Engineer: A tryptophan sits in a loop of our target, a site-specific integrase from Lachnospiraceae, beside a largely helical surface. We start from a helical minibinder of 91 residues.

Target sequence, possibly a single domain: MAVMKNQKTGMWEVRTYYKDWTGTRRQKTKRGFAKKSEAQEWERAFKLKDEMNINMKFKDFAELYLSDIQPRIKYNSFLTKKHIIETKILPYFGRRKLNEIRPADVIQWQNEIMKLKSNKTFL

Starting binder: MSMLELLKEYLEKVKKAESPDEIIKAAEELAERAIEESEDPDSPSVRAAILLDAVAEYFKYYYGEMDEEEFKEFKEFAVEFIELMIKKLEQ

Predicted starting complex, target first:
Amino acid sequence: MAVMKNQKTGMWEVRTYYKDWTGTRRQKTKRGFAKKSEAQEWERAFKLKDEMNINMKFKDFAELYLSDIQPRIKYNSFLTKKHIIETKILPYFGRRKLNEIRPADVIQWQNEIMKLKSNKTFL
Amino acid sequence: MSMLELLKEYLEKVKKAESPDEIIKAAEELAERAIEESEDPDSPSVRAAILLDAVAEYFKYYYGEMDEEEFKEFKEFAVEFIELMIKKLEQ
Repeated sequence: MAVMKNQKTGMWEVRTYYKDWTGTRRQKTKRGFAKKSEAQEWERAFKLKDEMNINMKFKDFAELYLSDIQPRIKYNSFLTKKHIIETKILPYFGRRKLNEIRPADVIQWQNEIMKLKSNKTFL
Repeated sequence: MSMLELLKEYLEKVKKAESPDEIIKAAEELAERAIEESEDPDSPSVRAAILLDAVAEYFKYYYGEMDEEEFKEFKEFAVEFIELMIKKLEQ
């Protein structure tokens, strides 16, 4: 039932389910395949990608991100991003998936770092 | 530029974006500007801009090529997330 022919267009389409970043079950429809085999291959690739990404933690992504941006940006900007990610972001969020990070968590994180600076500097 | 001003500027760009790449580009530009304008790389504005940029890129990795509905979900999340941060900062 995932791969079906659209009777109006004669083209193949895929209707499948996935979990979005929040964990909510969503439906995806991809249309316009001329051959059934193309639709089937798309579905296989989609499910494989979804399975690989469902448990990606922010730490795992951060390695890919830093490697990707290094050749694209100024060296000083790269060093700053690497420093902040590795020393300020990953200790708090590295073991979380994206859907486990809420706006309140970000505000709390900012407040915790502000407390650390105040304690070091005194005031 | 204050963190509140950065977030408000980013929010407006996200609301107007018509593609995921526009959101990601806006986040990258925000992070670059925060880094370049700050005397302290550990400032709240720099940390927030870098986190928001990384989160936007993570969405792209998570969905891959986004269709219109997936982009809508991404945009709605980004708007909600930024608006809640602004609200908390204004309290």

Analyst: That tryptophan is the target's Trp21. All structures and binding outcomes here are computed estimates, and none has been measured. Each mutant is compared with the parent sequence, the best binder so far.

Engineer: In the binder's second helix, Glu28 forms a salt bridge with target Arg72. Is Glu28Trp a weaker or stronger partner?

Analyst: Weaker, the prediction suggests. The tryptophan rests against target Ile73, which probably doesn't repay the lost charge pair.

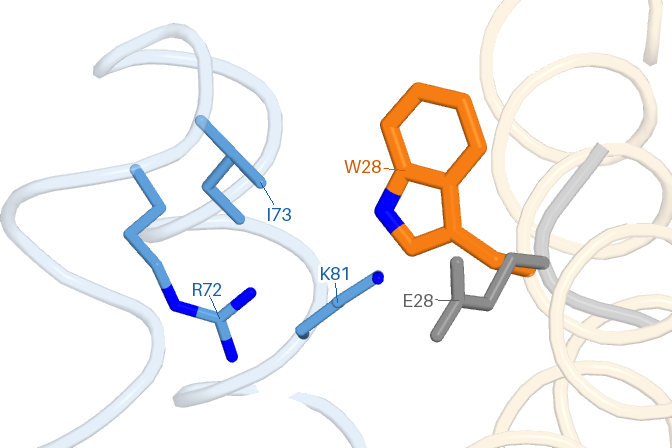
Glu28Trp near target Arg72, Ile73 and Lys81, with the old side chain gray, the new one orange and target residues blue. Here and below, any dashes link polar atoms that lie close in one sampled model; a bond that most other predictions lack is treated as absent in the text.

Engineer: A turn along, Glu32 hydrogen-bonds to target Ser77. What is your best estimate for Glu32Lys?

Analyst: It weakens binding greatly, by this estimate, leaving no reliable bound arrangement. A positive charge is probably unwelcome near the target's Lys81.

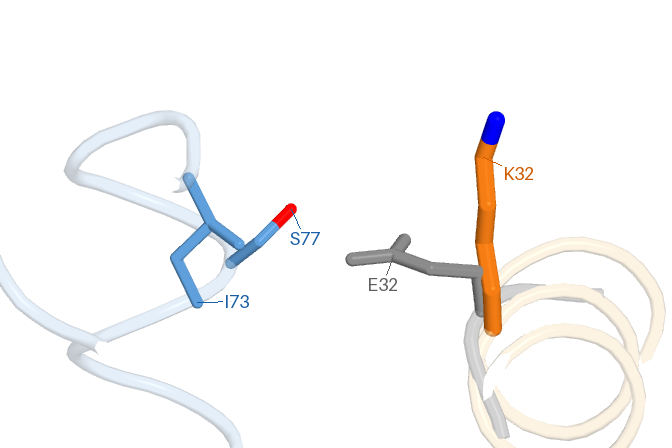
Glu32Lys with target Ile73 and Ser77.

Engineer: Asp53, in the third helix, hydrogen-bonds to target Tyr65 and pairs with target Lys81. Is Asp53Trp predicted to strengthen or weaken binding?

Analyst: Predicted to weaken it severely, with no trustworthy placement of the binder. A bulky, uncharged ring seems a poor substitute for a small acid serving both partners.

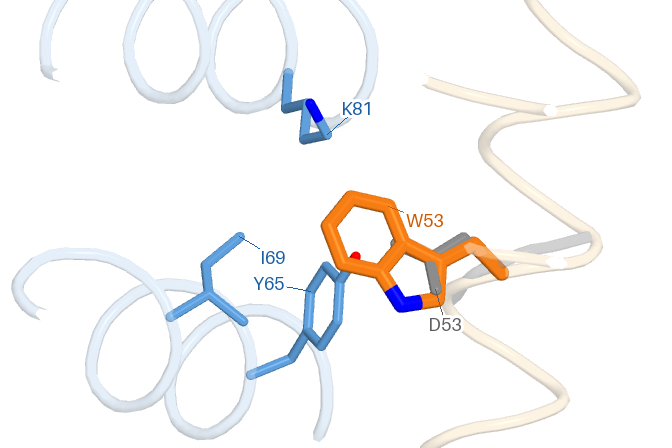
Asp53Trp with target Tyr65, Ile69 and Lys81.

Engineer: On that helix, Tyr58 hydrogen-bonds to the backbone of target Met56 and lies against target Met56, Phe58, Phe61, Lys97 and Leu98. Assess whether Tyr58Thr damages binding.

Analyst: It does; predicted binding suffers badly, and the docking becomes uncertain. Threonine is presumably too short to fill the pocket or reach that backbone.

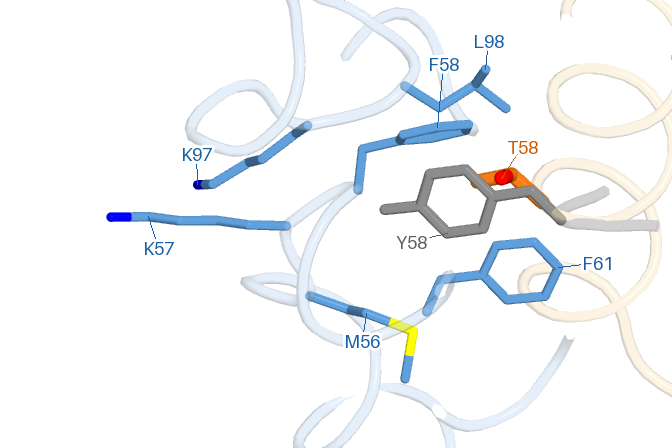
Tyr58Thr laid onto the parent's pose, with target Met56, Lys57, Phe58, Phe61, Lys97 and Leu98.

Engineer: Binder Ile35 touches target Thr80 and Lys81, Ile50 touches those plus target Ile84 and Ile85, and Phe77 meets target Trp21. True or false: Ile35Ser, Ile50Val and Phe77Val together change binding very little.

Analyst: False; predicted binding deteriorates sharply, and no convincing complex emerges. Every side chain shrinks, probably costing packing, but the blame can't be divided.

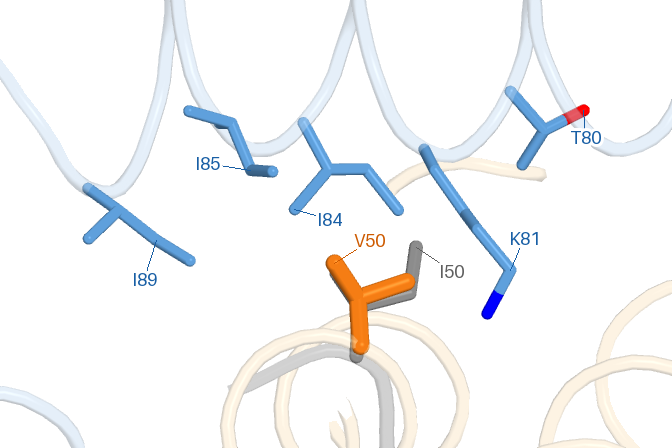
Ile50Val with target Thr80, Lys81, Ile84, Ile85 and Ile89.

Engineer: Does Ile35Trp alone, at that second-helix contact with target Thr80 and Lys81, make a weaker or stronger partner?

Analyst: Much weaker, it appears from the model, which cannot place the binder with confidence. The ring may be too large to fit against the target helix.

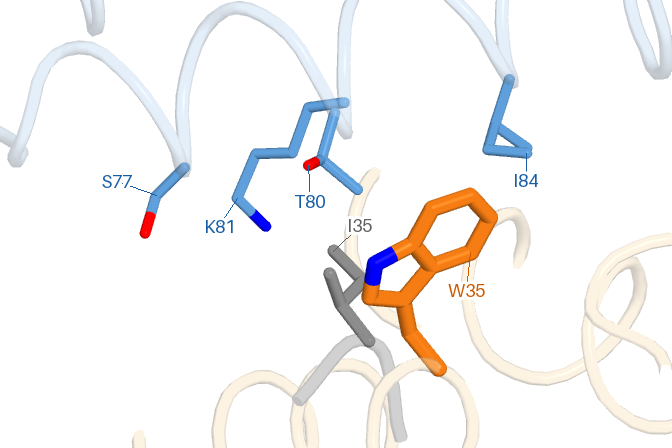
Ile35Trp with target Ser77, Thr80, Lys81 and Ile84.

Engineer: Arg47, early in the third helix, lies against target Ile84, Lys88, Trp109 and Ile113. Would you estimate that Arg47Ala strengthens, weakens or preserves binding?

Analyst: Strengthens, by this estimate, so it enters the parent sequence. Alanine touches only Trp109. Removing a long, positive side chain from mostly nonpolar surroundings beside a target lysine may outweigh the lost contacts.

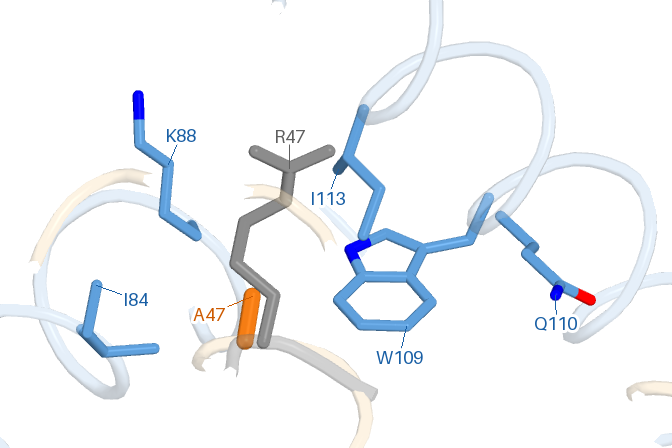
Arg47Ala with target Ile84, Lys88, Trp109, Gln110 and Ile113.

Engineer: Binder Tyr58 still bonds to the target's Met56 backbone, amid target Phe58, Phe61 and Leu98. Which way is Tyr58Phe predicted to move binding?

Analyst: It is predicted to weaken it greatly, with no dependable pose. Only the hydroxyl goes, so its hydrogen bond probably matters. With the threonine result, that suggests a need for both ring and polar tip.

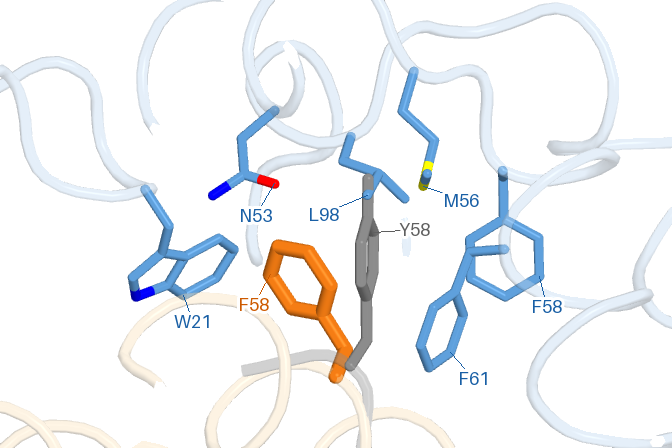
Tyr58Phe with target Trp21, Asn53, Met56, Phe58, Phe61 and Leu98.

Engineer: Binder Ala31 grazes target Lys81, and Phe59 touches target Trp21 and Leu98. Binder Tyr61 meets target Met56 and Phe61, and its backbone bonds to target Lys49. Assess whether combining Ala31Ile, Phe59Asp and Tyr61Phe damages binding.

Analyst: It does; modelled binding suffers heavily. On the target, the isoleucine presses on Lys81, the aspartate keeps only Trp21, and the phenylalanine shifts to Leu64. A charge in a nonpolar patch is one suspect, though no replacement is isolated.

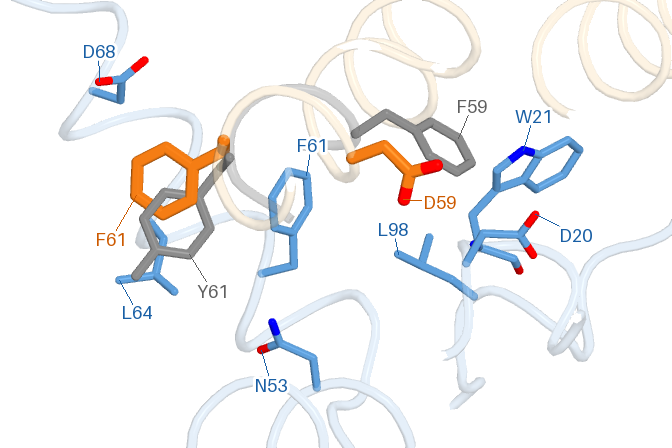
Tyr61Phe and Phe59Asp with target Asp20, Trp21, Asn53, Phe61, Leu64, Asp68 and Leu98.

Engineer: Leu84, in the binder's fourth helix, rests on target Pro103 and Ile107. True or false: Leu84Glu changes binding very little.

Analyst: False; predicted binding improves, and the glutamate is carried forward. It touches the same residues, so the contacts don't explain the gain.

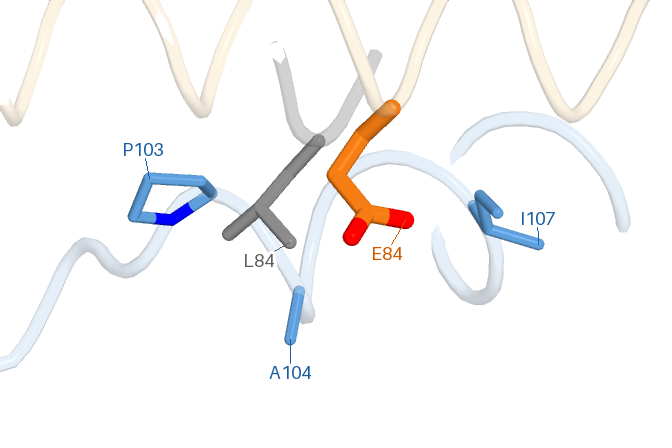
Leu84Glu with target Pro103, Ala104 and Ile107.

Engineer: The binder's loop residue Asp40 has no steady partner, Ala47 touches target Trp109, and Glu73 pairs with target Arg26 while near target Asp20. Do Asp40His, Ala47Lys and Glu73Arg make a weaker or stronger partner?

Analyst: Far weaker, the prediction indicates. The histidine finds no lasting contact, the lysine reaches target Ile84 and Lys88, and the arginine faces target Arg26. Both new positive charges approach positive residues, so repulsion is plausible, though their shares are unknown.

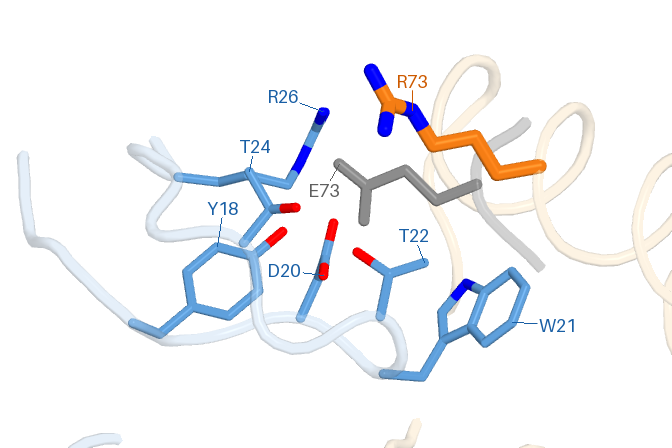
Glu73Arg with target Tyr18, Asp20, Trp21, Thr22, Thr24 and Arg26.

Engineer: Ala34, in the second helix, makes no consistent target contact. Your best estimate for Ala34Gln?

Analyst: It preserves binding, by this estimate, and the parent sequence stays. Glutamine finds no steady partner either, which probably explains the indifference.

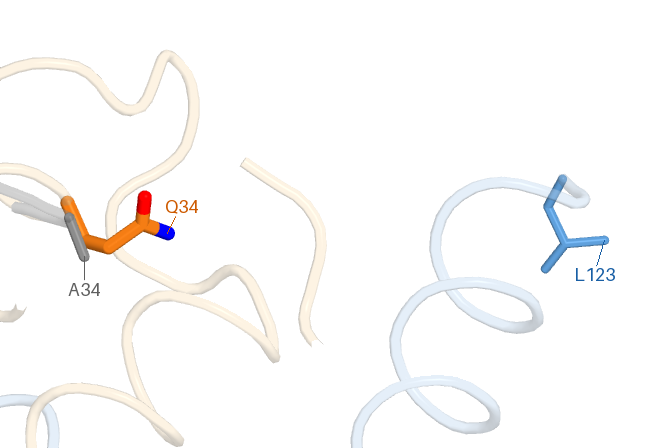
Ala34Gln with target Leu123.

Engineer: Val55, in the third helix, sits against target Phe58 and Ile101. Is Val55Arg predicted to strengthen or weaken binding?

Analyst: Predicted to weaken it greatly. Arginine merely brushes target Trp21, Leu98 and Ile101, and binder Tyr58 loses its hold on target Met56. A long, charged side chain likely disrupts this nonpolar patch.

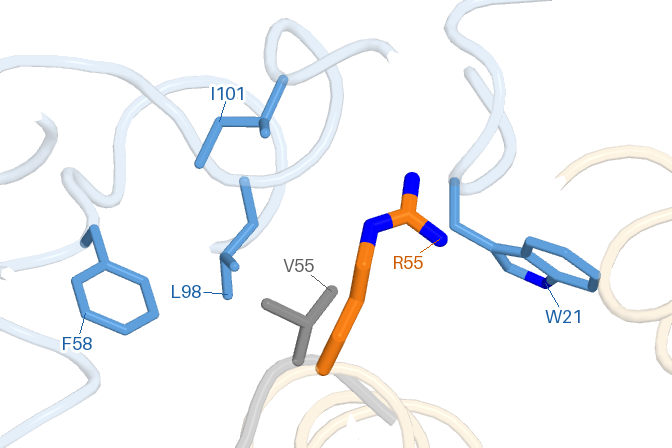
Val55Arg with target Trp21, Phe58, Leu98 and Ile101.

Engineer: Glu65, in a binder loop, pairs with target Lys30, and its backbone bonds to target Lys28. Assess whether Glu65Phe damages binding.

Analyst: It doesn't; predicted binding is stable, and the replacement isn't kept. The backbone bond survives, and the ring meets target Trp42, Ala45, Phe46 and Lys49. That packing may simply offset the lost salt bridge.

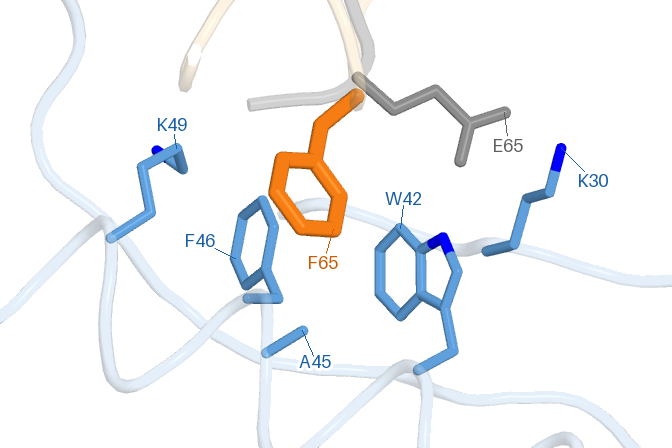
Glu65Phe with target Lys30, Trp42, Ala45, Phe46 and Lys49.

Engineer: Binder Tyr62 bonds to the target's Lys19 backbone and contacts target Asn53 and Leu98. Binder Phe77 touches target Trp21 and Pro103. Binder Lys88 touches target Ile107 and Gln110 and bonds to target Asn111. True or false: Tyr62Arg, Phe77Tyr and Lys88Phe together change binding very little.

Analyst: False; computed binding improves, and all three join the parent sequence. The arginine keeps the Lys19 bond and adds a salt bridge to target Asp50. The tyrosine keeps its packing and bonds to the target's Ile101 backbone. The phenylalanine spreads across target Ile107, Gln110, Asn111 and Met114. Any of these could contribute. Meanwhile, binder Tyr58 switches its hydrogen bond to the target's Asn53 backbone.

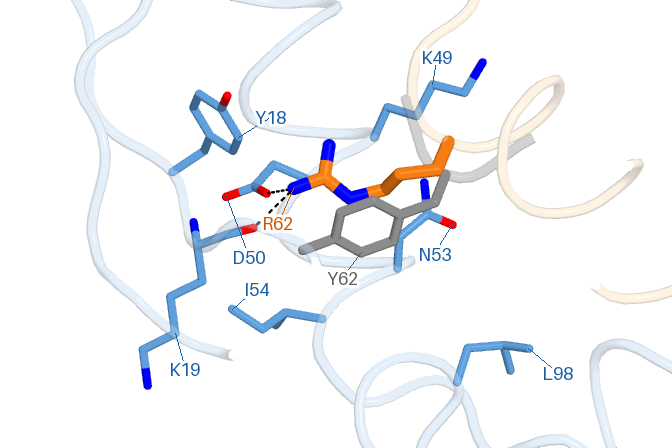
Tyr62Arg with target Tyr18, Lys19, Lys49, Asp50, Asn53, Ile54 and Leu98.

Engineer: Ala31, in the second helix, only skims target Lys81. Is Ala31Leu a weaker or stronger partner?

Analyst: Much weaker, it appears from the prediction. Leucine presses on Lys81, while binder Glu32 and Ile35 lose their contacts with it. The bulk probably displaces useful neighbours, which would also fit the earlier mutant with isoleucine here.

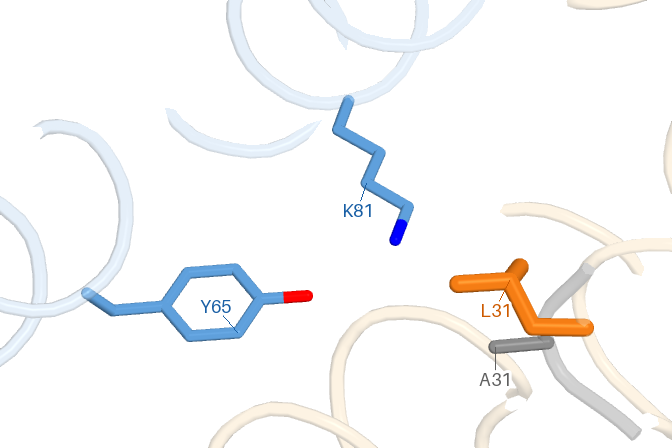
Ala31Leu with target Tyr65 and Lys81.

Engineer: Phe59, in the third helix, lies against target Trp21. What do you estimate for Phe59Leu?

Analyst: It weakens binding greatly, by this estimate. Leucine still touches Trp21, as aspartate did, so the contact alone explains little. The tryptophan may need a broad aromatic partner.

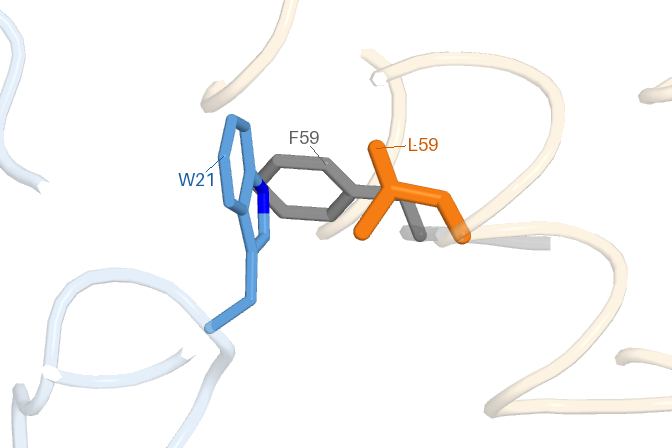
Phe59Leu with target Trp21.

Engineer: Binder Ile35 touches target Thr80 and Lys81, Glu57 touches target Phe61 and Tyr65 near Asp68, and Glu73 touches target Trp21 near Asp20. Are Ile35Gln, Glu57Lys and Glu73Phe together predicted to strengthen or weaken binding?

Analyst: Neither; predicted binding stays about the same, and so does the parent sequence. Glutamine keeps the packing and bonds to target Ser77 and Lys81. Lysine meets target Tyr65 and Ile69 but nears target Arg72, and phenylalanine covers target Trp21 and Thr22. Binder Asp53 loses its salt bridge, so gains and losses may cancel.

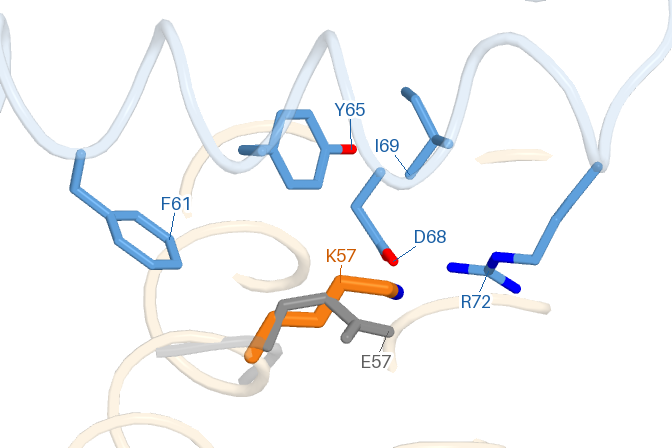
Glu57Lys with target Phe61, Tyr65, Asp68, Ile69 and Arg72.

Engineer: With isoleucine still against target Thr80 and Lys81, assess whether Ile35Asp damages binding.

Analyst: It does; predicted binding suffers badly. Aspartate hardly reaches Thr80, and binder Glu32 loses its salt bridge to Lys81. Taken with the serine, tryptophan and glutamine mutants, this suggests a need for a medium-sized, uncharged side chain.

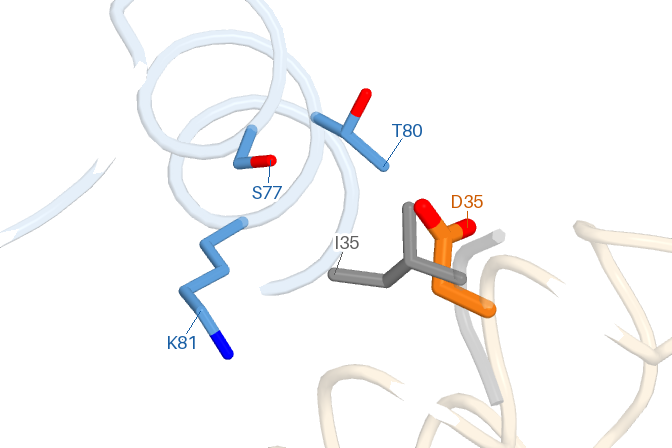
Ile35Asp with target Ser77, Thr80 and Lys81.

Engineer: Which design comes out best overall?

Analyst: The one carrying Arg47Ala, Tyr62Arg, Phe77Tyr, Leu84Glu and Lys88Phe. It is predicted to bind far better than the starting binder, with a confidently modelled interface.

Its sequence: MSMLELLKEYLEKVKKAESPDEIIKAAEELAERAIEESEDPDSPSVAAAILLDAVAEYFKYRYGEMDEEEFKEFKEYAVEFIEEMIKFLEQ

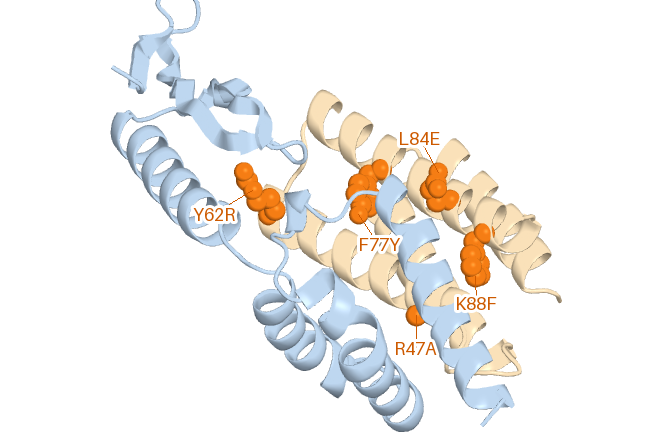
The final complex, with the target pale blue, the binder pale orange and side chains that differ from the start as orange spheres.

Engineer: What does this target want from a binder?

Analyst: The predictions favor a closely fitting third helix. Binder Ile50 and Leu51 cover the target's nonpolar surface around Ile85 and Ile89, Tyr58 supplies a ring and a backbone-seeking hydroxyl, and Phe59 offers an aromatic face to target Trp21. Acids at binder positions 28, 32 and 53 suit the target's Arg72 and Lys81. Alanine is favored at 31 and 47, a medium-sized uncharged residue at 35, and glutamate over leucine at 84. Arg62, Tyr77 and Phe88 are favored as a set, while positions 34 and 65 look tolerant.

The predictions argue against crowding target Lys81, pointing positive charges at the target's lysines and arginines, putting arginine in place of the binder's Val55, or trimming its Tyr58 or Phe59.